User: The target is the Baseplate protein J-like domain-containing protein from Sphingomonadales.

Target sequence: MRKEQAILTQLEGIPASYPAVEGVTGSALAVAWQRIEYHIAFRYTPRSVEWRVLSTGCEFIPPLAPVTGIEIQVGDDAPYSPETGPLGGYILPCGLVTITGSVGAGPAPAAVLEAVRRYAKYIESGSKLPVGVNRFSSGDADVSIRGDQVSPSMAMANSGAGDLLRPFRRVF

Starting minibinder: HHHHGDAEVVVETLDDGLIIVTITYPDGREVVFAPDAPDEDDPDYELTIRLAEPDKNGKPMIEQTWTRLNN

All structures and binding effects here are computed predictions, not experimental measurements.

What happens to binding if we go with V21W in the binder?

Reply: V21, on strand 2, has no steady target contact. Predicted binding improves greatly with tryptophan, which packs against target A141 and V143, probably reaching a hydrophobic patch that valine cannot. This candidate becomes the reference, the design that substitutions build on and are compared with.

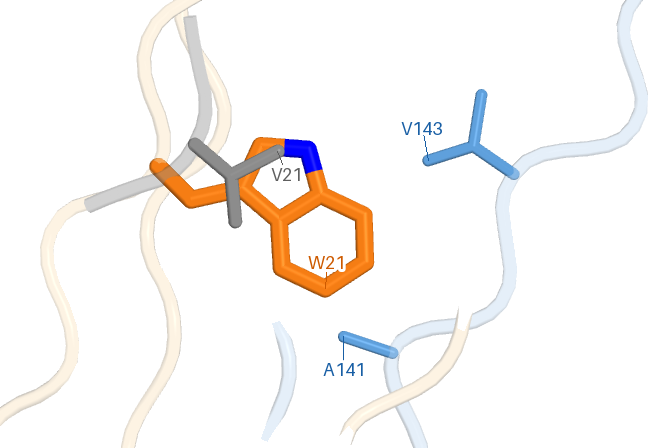
V21W beside target A141 and V143, with the old side chain gray, the new one orange and target residues blue. Each close-up shows one of several predicted models, with close polar atoms joined by dashes; the text goes by what most predictions agree on, which may be fewer bonds.

User: Is the effect of L51T on affinity positive, negative, or null?

Reply: L51, on strand 4, only grazes target A141. The predicted effect is negative, although threonine hydrogen-bonds to the backbones of target G139 and A141. Leucine's hydrophobic bulk may support the binder's own fold.

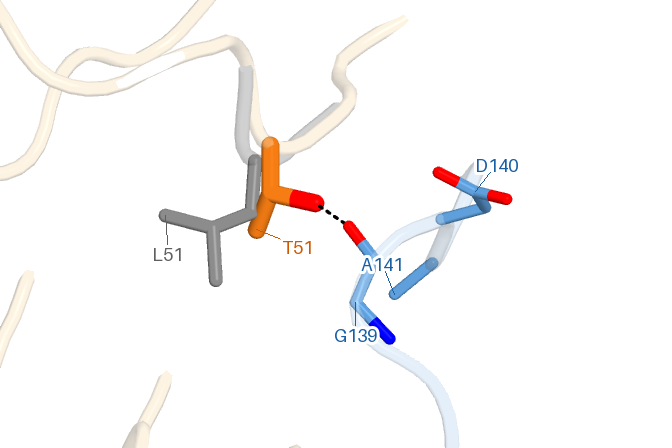
L51T with target G139, D140 and A141.

User: How would you describe the impact of Y45E?

Reply: Y45, on strand 4, pairs its backbone with target G147. The predicted impact is negligible. Glutamate merely brushes target I145, R146 and G147, suggesting that this pairing is dispensable.

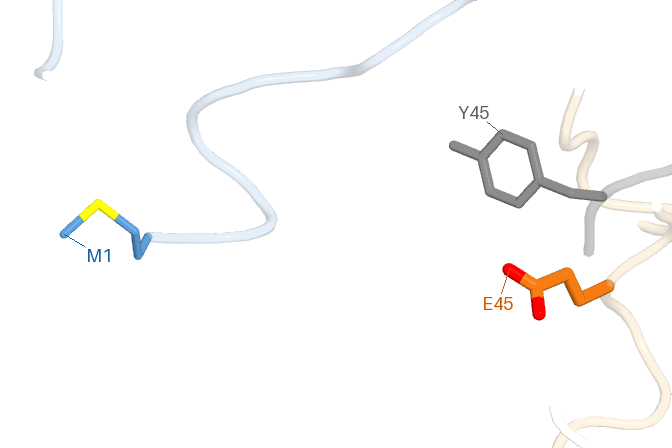
Y45E with target M1.

User: Is binding worse or better with L47S/M61Y?

Reply: L47, on strand 4, pairs backbones with target I145, while M61, on strand 5, lies against target L11, E12, G13 and S48. Modelled binding is worse. Serine pairs with target G147 instead, and tyrosine keeps only E12 and G13. Reduced packing may be responsible, but neither substitution is isolated.

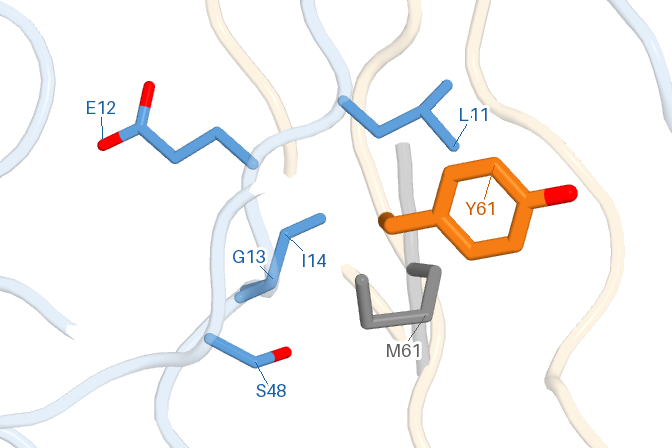
M61Y with target L11, E12, G13, I14 and S48.

User: Thinking about I20K/D55E. Worth it?

Reply: I20, on strand 2, rests on target V31, and loop residue D55 skims target S48. Probably not, as binding is predicted to fall. Lysine still meets target V31, while glutamate has no steady partner. A charge may suit that nonpolar contact poorly, though either substitution could be responsible.

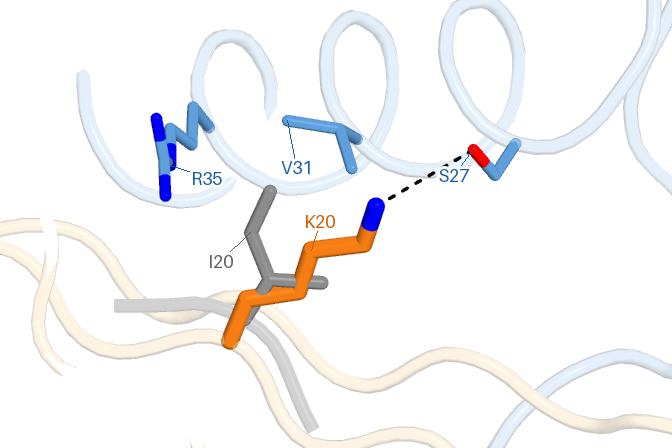
I20K with target S27, V31 and R35.

User: Could you tell me whether V9H improves affinity?

Reply: V9, on strand 1, pairs backbones with target F136 and touches target A141. Predicted affinity is about steady. Histidine keeps the pairing and leans on F136 instead, so the backbone may matter more here than the side chain.

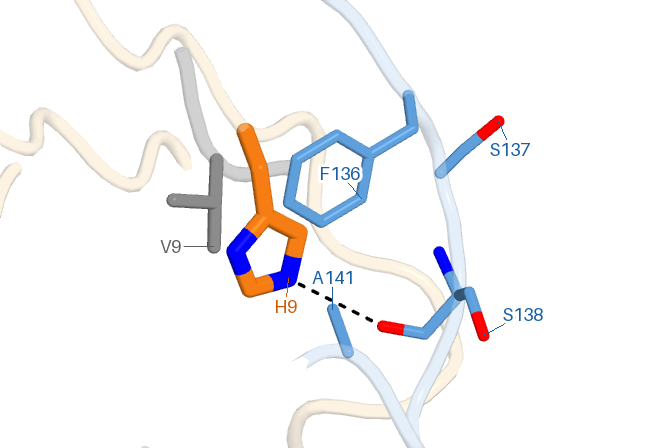
V9H with target F136, S137, S138 and A141.

User: What happens if we go with L51G?

Reply: L51 makes only its glancing contact with target A141. Predicted binding gets much weaker, and the binder cannot be placed confidently. Together with L51T, this suggests a structural role for leucine; glycine removes the side chain and may loosen the strand.

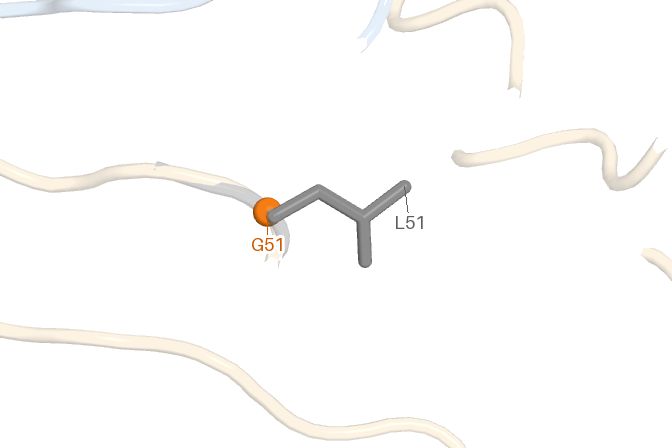
L51G, with no target residue close enough to draw.

User: Is the effect of D36P positive, negative, or null?

Reply: D36 sits in a loop against target Y38. The computed effect is positive, making this candidate the reference. Proline keeps that contact, and may stiffen the loop while offering the aromatic ring a nonpolar surface. Elsewhere, binder W66 gains contact with target I7.

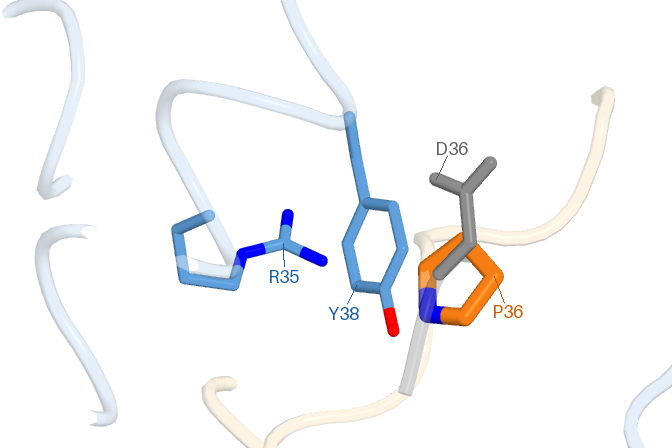
D36P with target R35 and Y38.

User: How would you describe the impact of L18R?

Reply: L18, on strand 2, lies against target R35. The expected impact is negligible. Arginine meets target I123 instead, perhaps trading one contact for a comparable one.

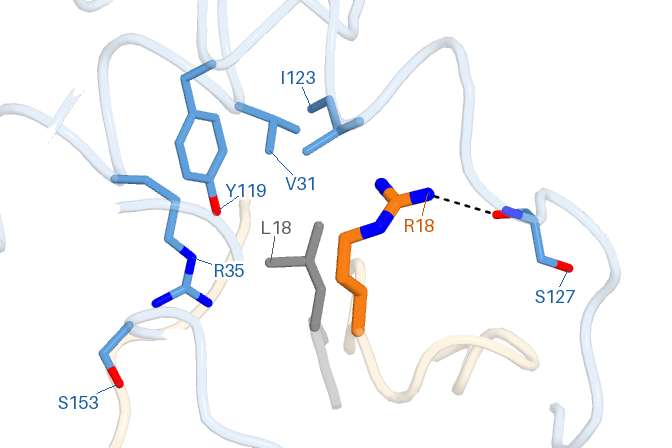
L18R with nearby target residues, including R35 and I123.

User: Is binding worse or better with V10H/V11F?

Reply: On strand 1, V10 touches target R135, while V11 pairs backbones with target N134 and packs against F136. Predicted binding is roughly unchanged. Histidine meets target S137, and phenylalanine pairs with target F136 and touches V143. Binder V9 and T13 each lose a backbone pairing, so the strand seems to shift without net benefit.

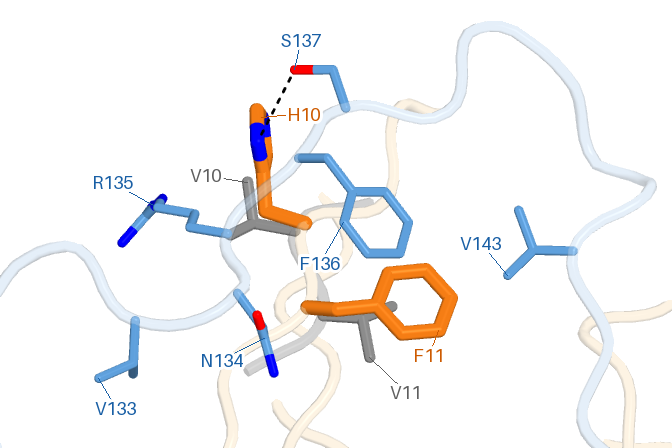
V10H/V11F with target V133 through S137 and V143.

User: Thinking about T48M. Worth it?

Reply: In the reference, T48 on strand 4 lightly touches target V143, S144 and I145. Not for binding, where little change is expected. Methionine settles against target I145 and R146, but those contacts bring no evident gain.

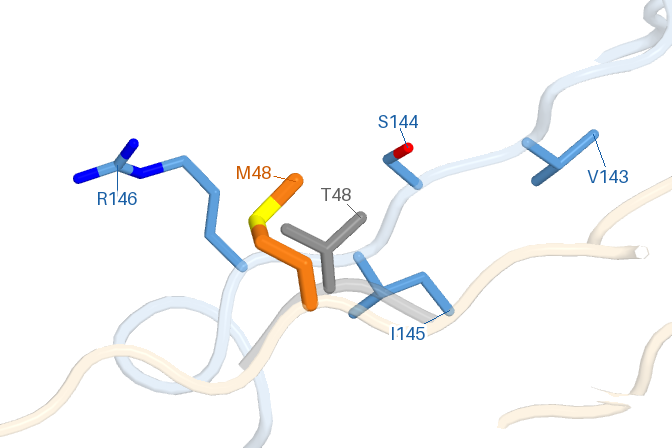
T48M with target V143 through R146.

User: Could you tell me whether V11G/E46D improves affinity?

Reply: V11 contacts target N134 and F136, while E46, on strand 4, hydrogen-bonds to target S144 and touches R146. Predicted affinity holds about level. Glycine only grazes target N134, and aspartate forms a salt bridge with target R146 but sits near the like charge of D148. Binder L51 gains a backbone pairing with target V143, so gains and losses may cancel.

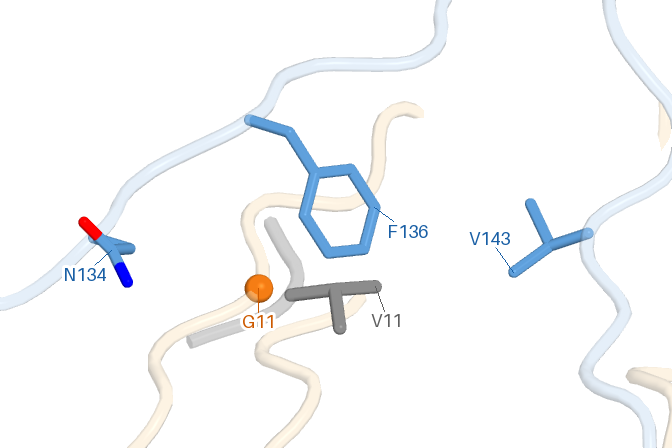
V11G with target N134, F136 and V143.

User: What happens to binding with D15M/K59Q?

Reply: Both sit in loops, D15 pairing backbones with target L129 and K59 lacking a steady partner. Predicted binding improves, and this candidate becomes the reference. Methionine packs against target L129 and V131. Glutamine lies against target G13, I14 and R47 and hydrogen-bonds to the backbone and side chain of S48. Both the nonpolar packing and the new bonds could help; their shares cannot be separated.

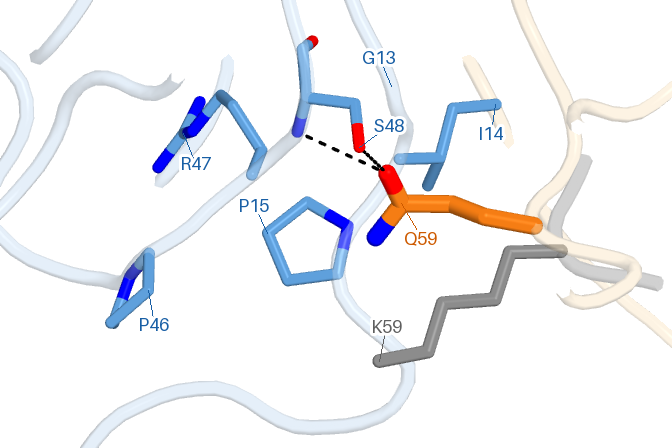
K59Q with target residues including G13, I14, R47 and S48.

User: Is the effect of F33L/P36Y positive, negative, or null?

Reply: F33, on strand 3, spans target I14 and Y38, and P36 also touches that tyrosine. The predicted effect is negative. Leucine reaches only target I14, while the new tyrosine meets target R35 and Y38. Losing phenylalanine's reach, proline's rigidity or both may explain it.

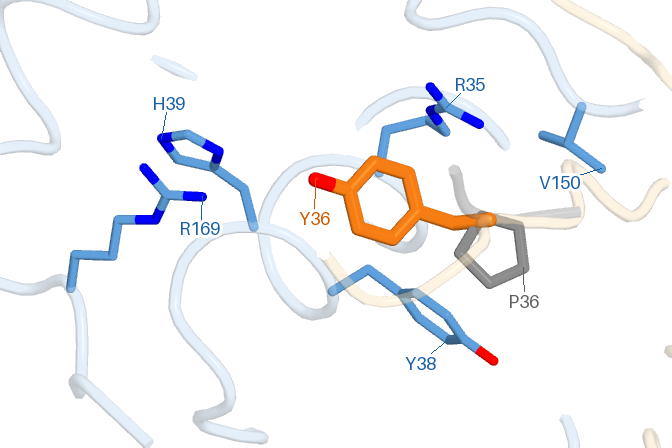
P36Y with target residues including R35, Y38 and H39.

User: How would you describe the impact of D41V?

Reply: D41 is a loop residue without a lasting target contact. The modelled impact is negligible. Valine touches target I145 and G147, and the contacts don't explain why this adds so little.

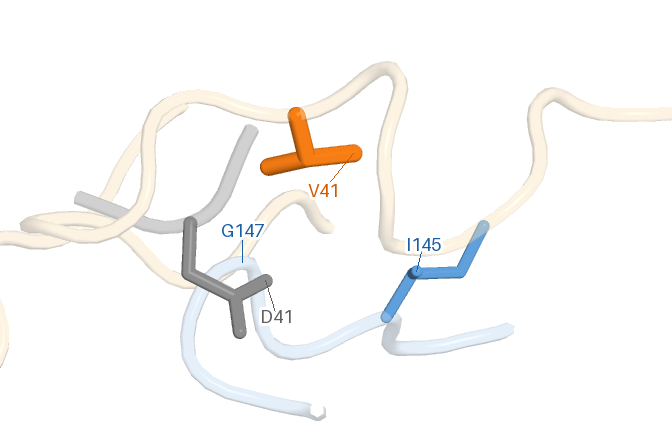
D41V with target I145 and G147, the old binder overlaid on the new pose.

User: Which design comes out best overall?

Reply: The candidate carrying D15M/V21W/D36P/K59Q, which is predicted to bind far better than the start.

Its sequence: HHHHGDAEVVVETLMDGLIIWTITYPDGREVVFAPPAPDEDDPDYELTIRLAEPDKNGQPMIEQTWTRLNN

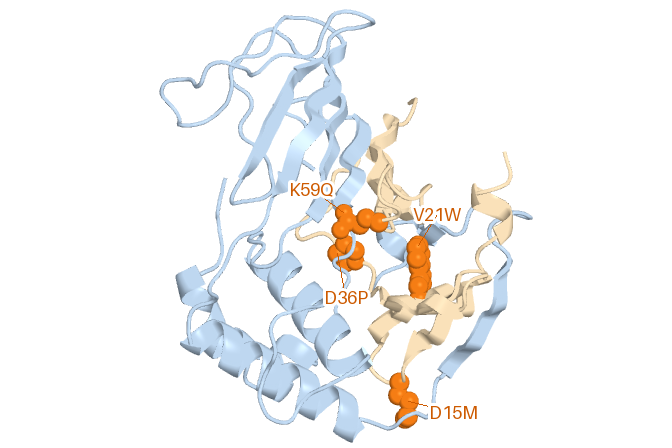
The final complex, with the target pale blue, the binder pale orange and the substituted side chains as orange spheres.

User: What does this target want from a binder?

Reply: The predictions favor backbone pairing along three binder strands. V9, V11 and T13 pair with the target stretch from V131 to F136; L47, I49 and L51 with target G147, I145 and V143; and I62, Q64 and W66 with target E12, Q10 and L8.

Among side chains, they most clearly favor a large aromatic at binder position 21, beside target V143. They also favor proline at 36 against target Y38 and, as a pair, nonpolar methionine at 15 and hydrogen-bonding glutamine at 59.

They favor keeping leucine at 51 over smaller residues, and avoiding L47S/M61Y, I20K/D55E and F33L/P36Y, each of which replaces hydrophobic interface residues. Binder positions 9, 10, 11, 18, 41, 45, 46 and 48 tolerate the substitutions tried without benefiting, so an added contact alone does not ensure stronger predicted binding.